A tryptophan in a loop of the target, a DUF2958 domain-containing protein, is the landmark of this site. Around it lie strands bearing aromatic and aliphatic side chains, with glutamates scattered among them and along a neighbouring helix.

Target sequence: MDMLAQVKFFTPDSNWTWYATKFDGQDIFFGLVAGLEVELGYFSLSELQEVRGPWGLPIERDLHFEPQTLRVLIKKHKHERLRQISCSKLKMK

The binder is an antibody Fv that starts as: VH: QVQLVQSGAEVKKPGASVKVSCKASGYTFTLYHMHWVRQAPGQGLEWMGEIRPRNGETNYNEKFKSRVTMTRDTSTSTVYMELSSLRSEDTAVYYCARTYGMSSLTLWGQGTTVTVSS VL: DIQMTQSPSSLSASVGDRVTITCRASQGIDFFLAWYQQKPGKAPKLLIYSADILKTGVPSRFSGSGSGTDFTFTISSLQPEDIATYYCQQYNSYPWTFGQGTKLEIK

A model of the two together, with the target as the first chain:
Amino acid sequence: MDMLAQVKFFTPDSNWTWYATKFDGQDIFFGLVAGLEVELGYFSLSELQEVRGPWGLPIERDLHFEPQTLRVLIKKHKHERLRQISCSKLKMK
Amino acid sequence: QVQLVQSGAEVKKPGASVKVSCKASGYTFTLYHMHWVRQAPGQGLEWMGEIRPRNGETNYNEKFKSRVTMTRDTSTSTVYMELSSLRSEDTAVYYCARTYGMSSLTLWGQGTTVTVSS
Amino acid sequence: DIQMTQSPSSLSASVGDRVTITCRASQGIDFFLAWYQQKPGKAPKLLIYSADILKTGVPSRFSGSGSGTDFTFTISSLQPEDIATYYCQQYNSYPWTFGQGTKLEIK
Repeated sequence: MDMLAQVKFFTPDSNWTWYATKFDGQDIFFGLVAGLEVELGYFSLSELQEVRGPWGLPIERDLHFEPQTLRVLIKKHKHERLRQISCSKLKMK
Repeated sequence: QVQLVQSGAEVKKPGASVKVSCKASGYTFTLYHMHWVRQAPGQGLEWMGEIRPRNGETNYNEKFKSRVTMTRDTSTSTVYMELSSLRSEDTAVYYCARTYGMSSLTLWGQGTTVTVSS
Repeated sequence: DIQMTQSPSSLSASVGDRVTITCRASQGIDFFLAWYQQKPGKAPKLLIYSADILKTGVPSRFSGSGSGTDFTFTISSLQPEDIATYYCQQYNSYPWTFGQGTKLEIK
């Protein structure tokens, strides 16, 4: 749970974010997804590469992301999601 | 509005098959994985398997592998679970439930009661 | 297959009580453990994932702890609406498996 996220991906045309702490060298990340829910588990690189936001844009890697613990990121995204619901922002479904 | 809506209750005789549907709405169907979990009367929960709607790939619990088939229709955002060679012990409520990747079961359908009786 | 054993199978408590349910895995499952609440006639509802993380919107009186093989679920101050059956579930290894359930009643 105090694992360190090393990589961040995001939708440039929506509000989804993925953080990865490890990668199996082929297809599977372990990490956090902040999408419709804040969820923790394994997710696929090949599935991620097929994601398109509402304007058809693929995901991007955040090249300026500094490593951070999953616990901090979970807390951040739970707070941010509650605020975004209040603001009625556009979201990828 | 994010929801999973399952087909209605079924009554079957032993040896028959049943096909339960689970329609997803309010989210991008192919971004998530779908699971089936059943619960016999007065009993606990039992994981039957999963399907990846993106490509139709399945992973079945070995207990059911010879009798279960999971399919999906991306045009209607619907997953199907078919269980063949029904026995009385297959009487249960069958739930579909969604995960993002291999994570926890965050969204559940309302359940479909299947009764197998002579 | 990884067996999940819950204790107790049932319990009765008063409003305001601290309630504790345990879950033991037959093999190490790291922190890949979820807790679900199921009310009569309803589908299960996820409360806690990754052993100790509350799903967004779940009241803070619910908590979880543990790793490896031994896990604990706690309701700090029982409320009338908490009448339900509670299940632990491992998602570390296929097939995914659930505990047998703990039926919670209010005196």

HC and LC mark its heavy and light chains, each numbered sequentially rather than by an antibody scheme. All structures here are computed, and each effect comes from comparing predicted interfaces, not from measurement.

At the outset, the HC loops meet target W16, the strand running from V38 to F43, and the helical glutamates E47 and E50. The LC covers target F30 and L40 and reaches the helix carrying R71 and K78. Each round mutates the parent sequence, meaning the best design so far.

## Round 1: HC M102R

HC M102, in CDR-H3, lies against target Y42, and their backbones share a hydrogen bond. The predicted effect of arginine here is favorable for binding, and M102R enters the parent sequence. Both interactions persist, so the contacts alone do not explain the gain. The guanidinium may interact well with the tyrosine ring, or its charge may suit this acidic site.

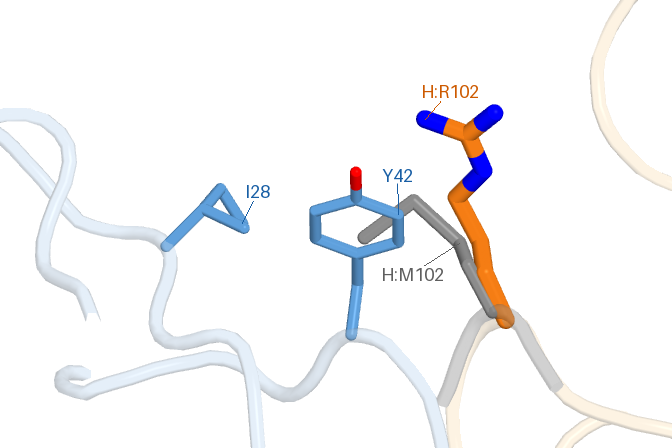
HC M102R beside target I28 and Y42, with the old side chain in gray, the new one in orange and target residues in blue. Throughout, dashed lines are the polar contacts of just the one model drawn; the text goes by what most predictions agree on, which may be fewer bonds.

## Round 2: HC L31M

In the parent sequence, HC L31 of CDR-H1 rests on target W16. With methionine, predicted affinity stands level with that of the parent, which keeps its leucine. The more flexible chain reaches target V51 as well as W16, but the extra hydrophobic contact seems to be worth little.

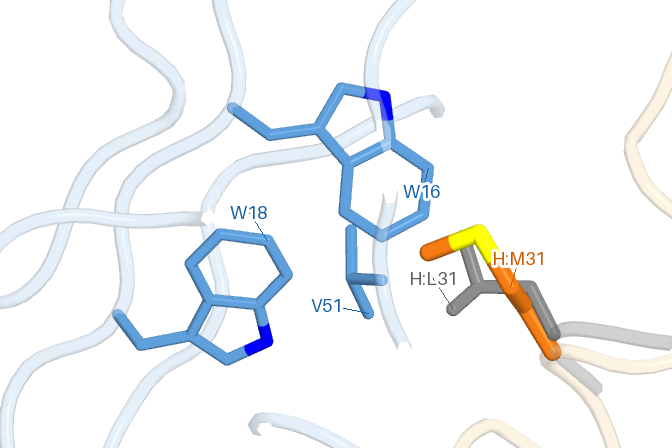
HC L31M with target W16, W18 and V51.

## Round 3: HC L31W

The same leucine, against target W16, now becomes tryptophan. Modelled binding remains comparable, and the mutation is not carried forward. The indole touches target W16 and V51, as methionine does. That so large a ring fits without apparent cost suggests a position with room around it.

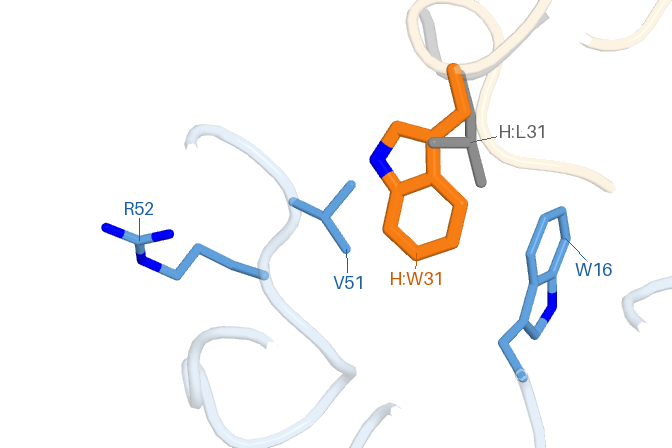
HC L31W with target W16, V51 and R52.

## Round 4: LC F31I

LC F31, in CDR-L1, spreads its ring over target M1, M3 and F30. Set against the parent sequence, the isoleucine variant is indistinguishable in predicted binding, so phenylalanine stays. Isoleucine retains only the contact with target M1, which suggests that the ring's contacts with M3 and F30 contribute little.

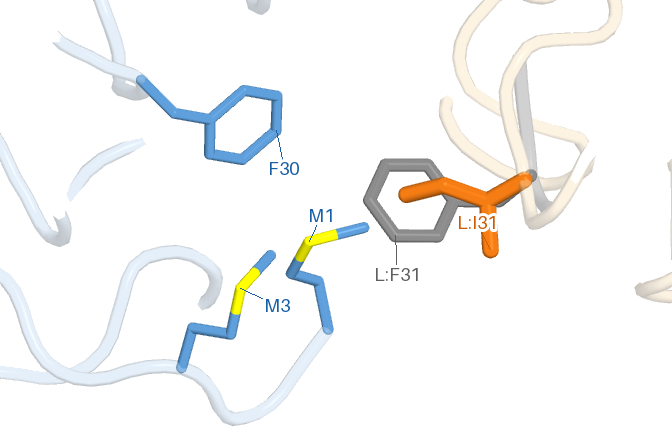
LC F31I with target M1, M3 and F30.

## Round 5: HC L31Y

Tyrosine replaces the CDR-H1 leucine that leans on target W16. There is reason to expect that this makes binding neither stronger nor weaker, and the parent is unchanged. The tyrosine leaves W16, touches target V51 and hydrogen-bonds to the backbone of target R52. These changes may cancel, or none may matter much.

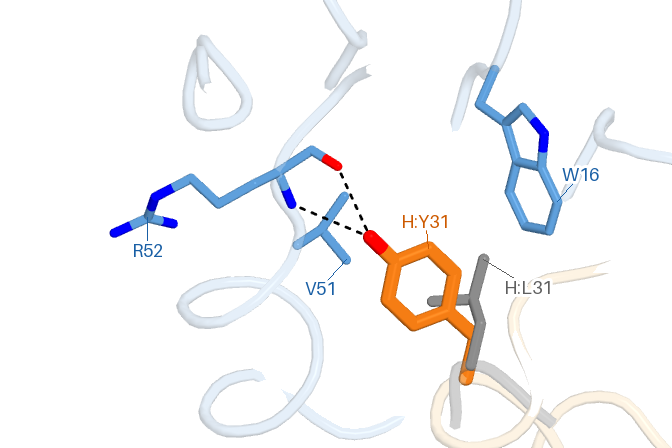
HC L31Y with target W16, V51 and R52.

## Round 6: LC F32K

LC F32, in CDR-L1, sits against target F30 and Y42. The computed effect of lysine is unfavorable for binding, and the mutation is dropped. Lysine still lies along target Y42 but loses F30. A narrow, charged chain is probably a poor substitute for a flat ring within this aromatic cluster.

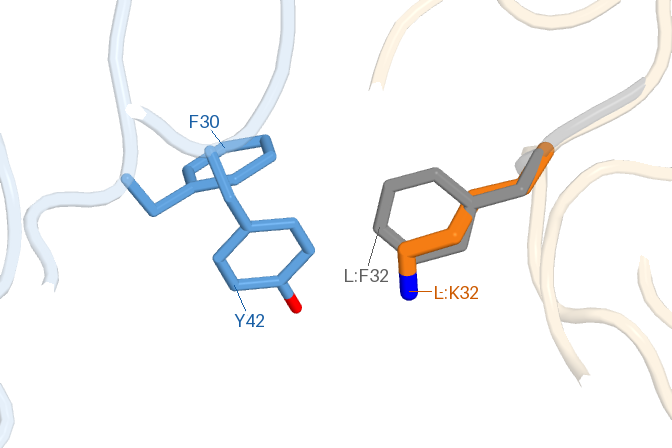
LC F32K with target F30 and Y42.

## Round 7: LC S50D

LC S50, in CDR-L2, only grazes target M1 and L40. After mutation to aspartate, predicted affinity stands far below that of the parent sequence, which is retained. The variant has no reliable bound arrangement from which to read contacts. Plausibly, a carboxylate is costly to bury beside these hydrophobic residues, and target E39 may repel it.

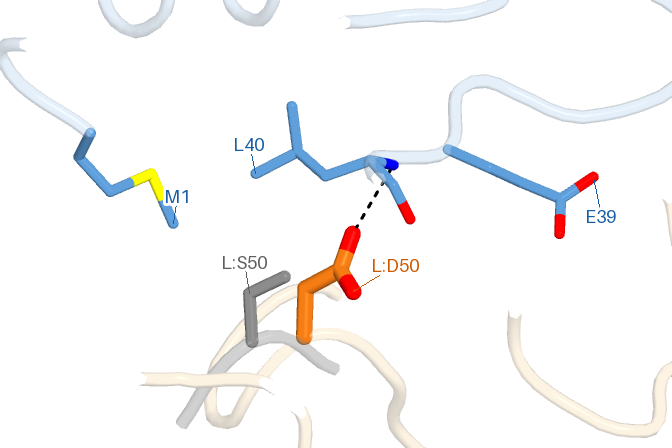
LC S50D with target M1, E39 and L40.

## Round 8: LC Y49K

LC Y49, a framework residue, rests on target E39 and L40 and hydrogen-bonds to the backbone of V38. With lysine in its place, modelled binding deteriorates, so the parent stands.

Lysine keeps the backbone hydrogen bond and forms a salt bridge with target E37, but gives up the ring's packing. LC K55 meanwhile trades its own salt bridge with E37 for simple contact. Elsewhere, LC F31 gains target L40 and the LC T56 backbone bonds to E37, while HC Y27 loses target L36 and HC T106 loses E39. The likely problem is that packing is sacrificed for a salt bridge that merely changes hands.

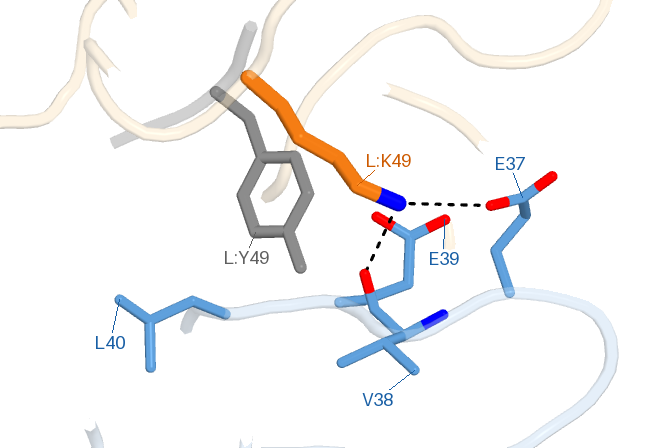
LC Y49K with target E37, V38, E39 and L40.

## Round 9: HC S103R

HC S103, in CDR-H3, brushes target E39, L40 and G41. Compared with the parent sequence, the arginine variant is far inferior in predicted binding and is set aside. It cannot be placed on the target with confidence. Although target E39 offers an opposite charge, there is probably too little room for arginine so close to the strand.

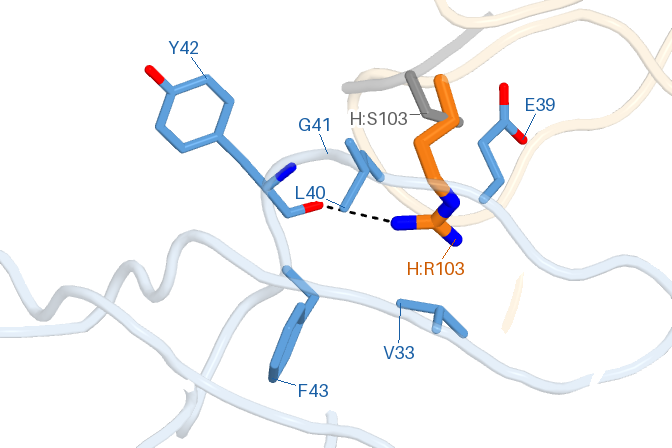
HC S103R with target V33, E39, L40, G41, Y42 and F43.

## Round 10: HC S104K

The next serine, HC S104, makes only glancing contact with target E39. Lysine here is expected to make binding much weaker, and serine stays. The lysine does form a salt bridge with target E39 and a hydrogen bond to the V38 backbone, and HC Y100 gains contact with E39. However, HC T106 and LC Y49 both lose their packing against that glutamate. The new polar bonds apparently fail to repay the disturbance and the cost of stripping water from a charge.

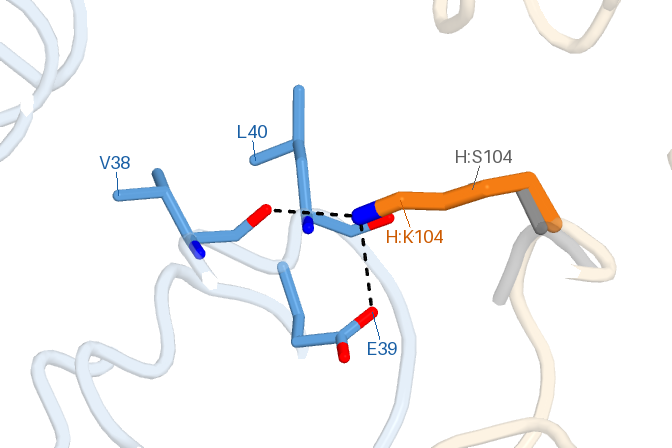
HC S104K with target V38, E39 and L40.

## Round 11: HC R102G

HC R102 holds target Y42 through both packing and a backbone hydrogen bond. The predicted effect of glycine is strongly unfavorable for binding, so arginine remains. No trustworthy complex emerges. Glycine could in principle make the same hydrogen bond, but it offers the ring no side chain and may leave CDR-H3 too flexible.

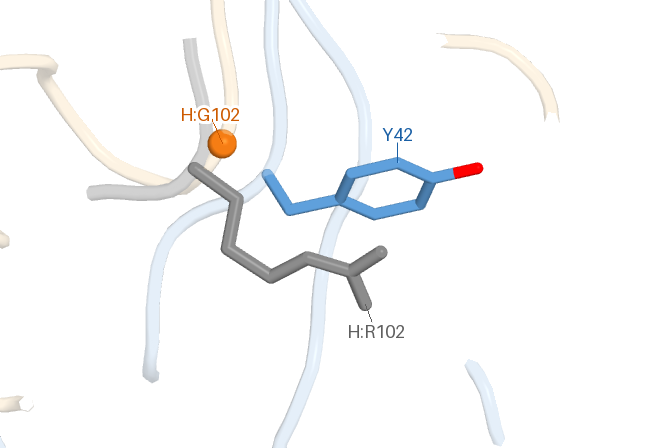
HC R102G with target Y42.

## Round 12: LC L54V

LC L54, in CDR-L2, hydrogen-bonds through its backbone to target K78. With valine, computed affinity is on a par with that of the parent sequence, which keeps leucine. The bond survives, as is reasonable for a main-chain interaction. A distant hydrogen bond also appears between HC T28 and the backbone of target K93, without evident benefit.

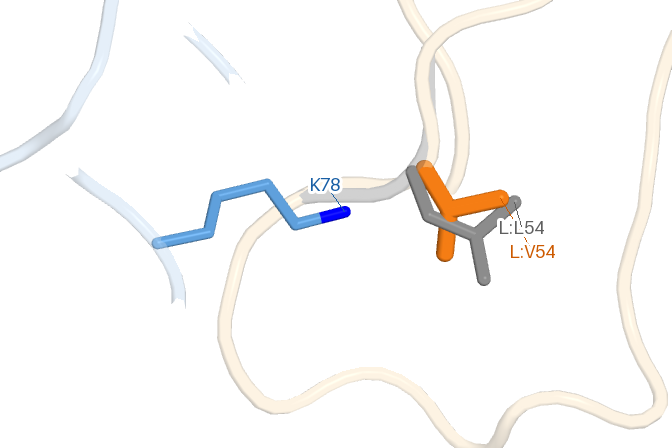
LC L54V with target K78.

## Round 13: HC Y100N

HC Y100, in CDR-H3, nestles among target W16, W18, V33 and F43 and hydrogen-bonds to W18. On mutation to asparagine, predicted binding deteriorates sharply, and tyrosine is kept. The variant's position on the target is too uncertain to interpret. A short amide presumably cannot fill this hydrophobic pocket, although the mutation does not separate the value of the ring from that of its hydroxyl.

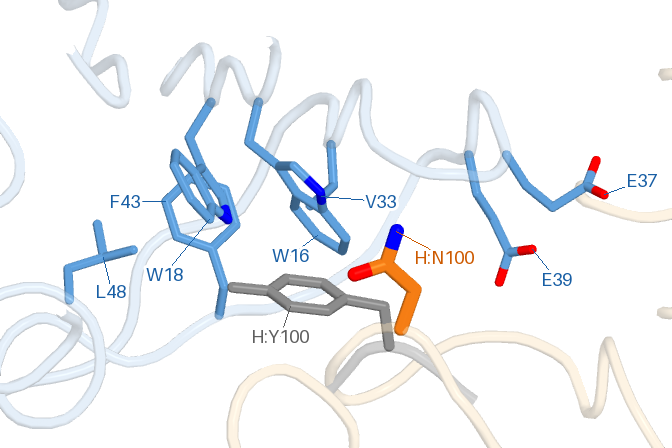
HC Y100N with target W16, W18, V33, E37, E39, F43 and L48.

## Round 14: HC R102L

Leucine now replaces the CDR-H3 arginine that lies on target Y42 and pairs with its backbone. Against the parent sequence, the variant's modelled binding is inferior, and it is not adopted. Leucine preserves both interactions with Y42, while HC R54 loses its packing on target E50. Since methionine also trails arginine in the predictions, a long, positively charged chain seems to offer something that hydrophobic contact alone does not.

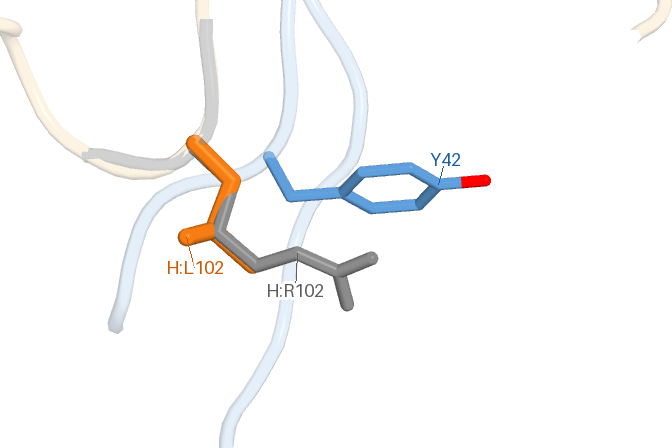
HC R102L with target Y42.

## Round 15: HC L31I

HC L31, in contact with target W16, is exchanged for its isomer isoleucine. Binding is expected to be neither stronger nor weaker, and the parent carries on. Isoleucine touches W16 too. Together with methionine, tryptophan and tyrosine, it points to a position largely indifferent to the shape of a sizeable, uncharged side chain.

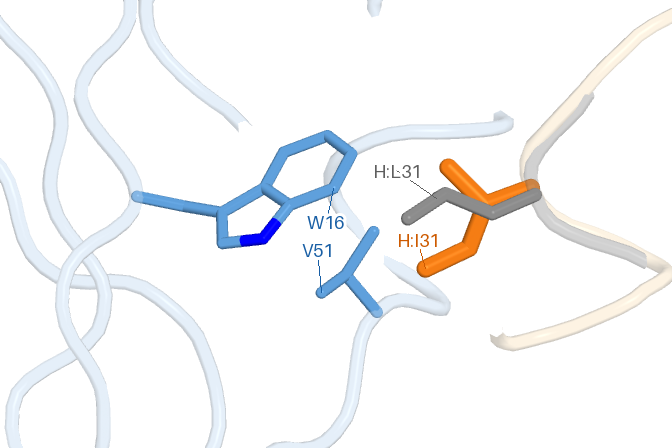
HC L31I with target W16 and V51.

## Round 16: HC T106P

HC T106, near the end of CDR-H3, leans on target E39. The computed effect of proline is unfavorable for binding, so threonine stays. Proline contacts target E37 instead, and LC Y49 also loses E39. Its constrained backbone may reshape the base of the loop and loosen the fit around that glutamate.

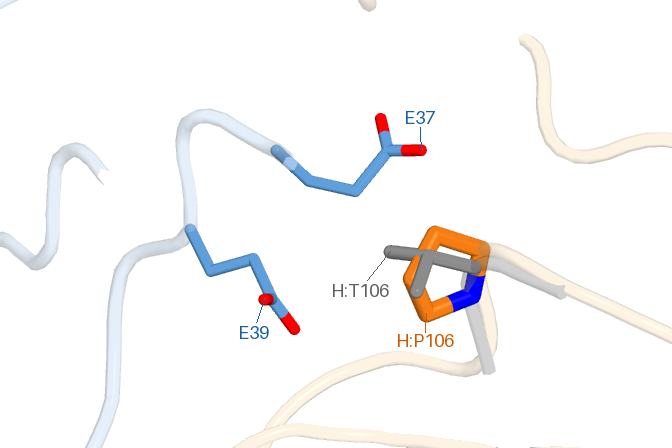
HC T106P with target E37 and E39.

## Round 17: LC Y49F

LC Y49 covers target E39 and L40 and hydrogen-bonds to the V38 backbone, and this mutation removes just its hydroxyl. Predicted affinity stands above that of the parent sequence, and Y49F is carried forward. Phenylalanine keeps the packing and loses the hydrogen bond, the reverse of what lysine does. The ring therefore seems to be the useful part, while the hydroxyl may cost more to desolvate than its bond returns.

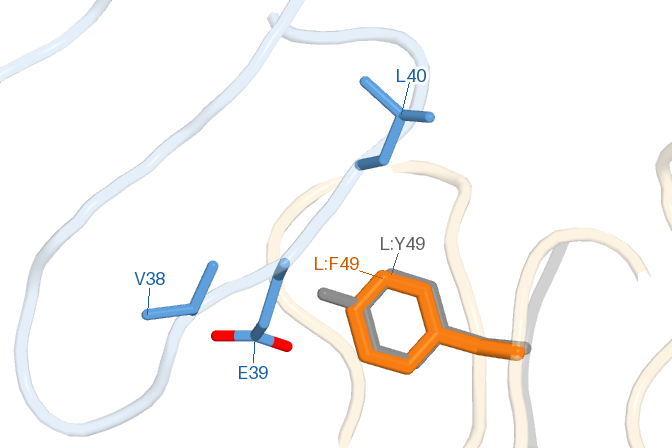
LC Y49F with target V38, E39 and L40.

## What this target wants

The best design combines HC M102R and LC Y49F: VH: QVQLVQSGAEVKKPGASVKVSCKASGYTFTLYHMHWVRQAPGQGLEWMGEIRPRNGETNYNEKFKSRVTMTRDTSTSTVYMELSSLRSEDTAVYYCARTYGRSSLTLWGQGTTVTVSS VL: DIQMTQSPSSLSASVGDRVTITCRASQGIDFFLAWYQQKPGKAPKLLIFSADILKTGVPSRFSGSGSGTDFTFTISSLQPEDIATYYCQQYNSYPWTFGQGTKLEIK

Its predicted binding is far better than that of the starting design, though the interface is modelled with only moderate confidence.

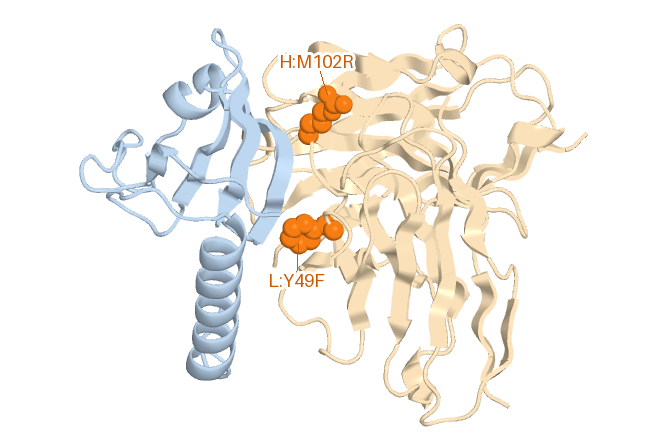
The whole final complex, with the target in pale blue, the binder in pale orange and the side chains of HC M102R and LC Y49F as orange spheres.

The predictions favor an interface built on aromatic rings: tyrosine at HC 100 in the pocket of target W16, W18, V33 and F43, phenylalanine at LC 32 against target F30 and Y42, and phenylalanine at LC 49 over target E39 and L40. At HC 102, where the backbone pairs with target Y42, they prefer arginine to methionine, leucine or glycine.

Salt bridges surround this core, from HC R52 and R54 to the target's acidic helix, from LC D52 to target R71 and from LC K55 to target E37, but those binder residues are never mutated and their worth is untested. HC 31, LC 31 and LC 54 accept the hydrophobic or aromatic replacements tried, with no predicted gain.

The predictions also favor keeping the small serines at LC 50, HC 103 and HC 104, where contact is light yet the larger, charged replacements are very costly. They argue against lysine in place of the LC 32 or LC 49 ring, against asparagine at HC 100 or proline at HC 106, and against gaining a salt bridge at the expense of the packing around target E39.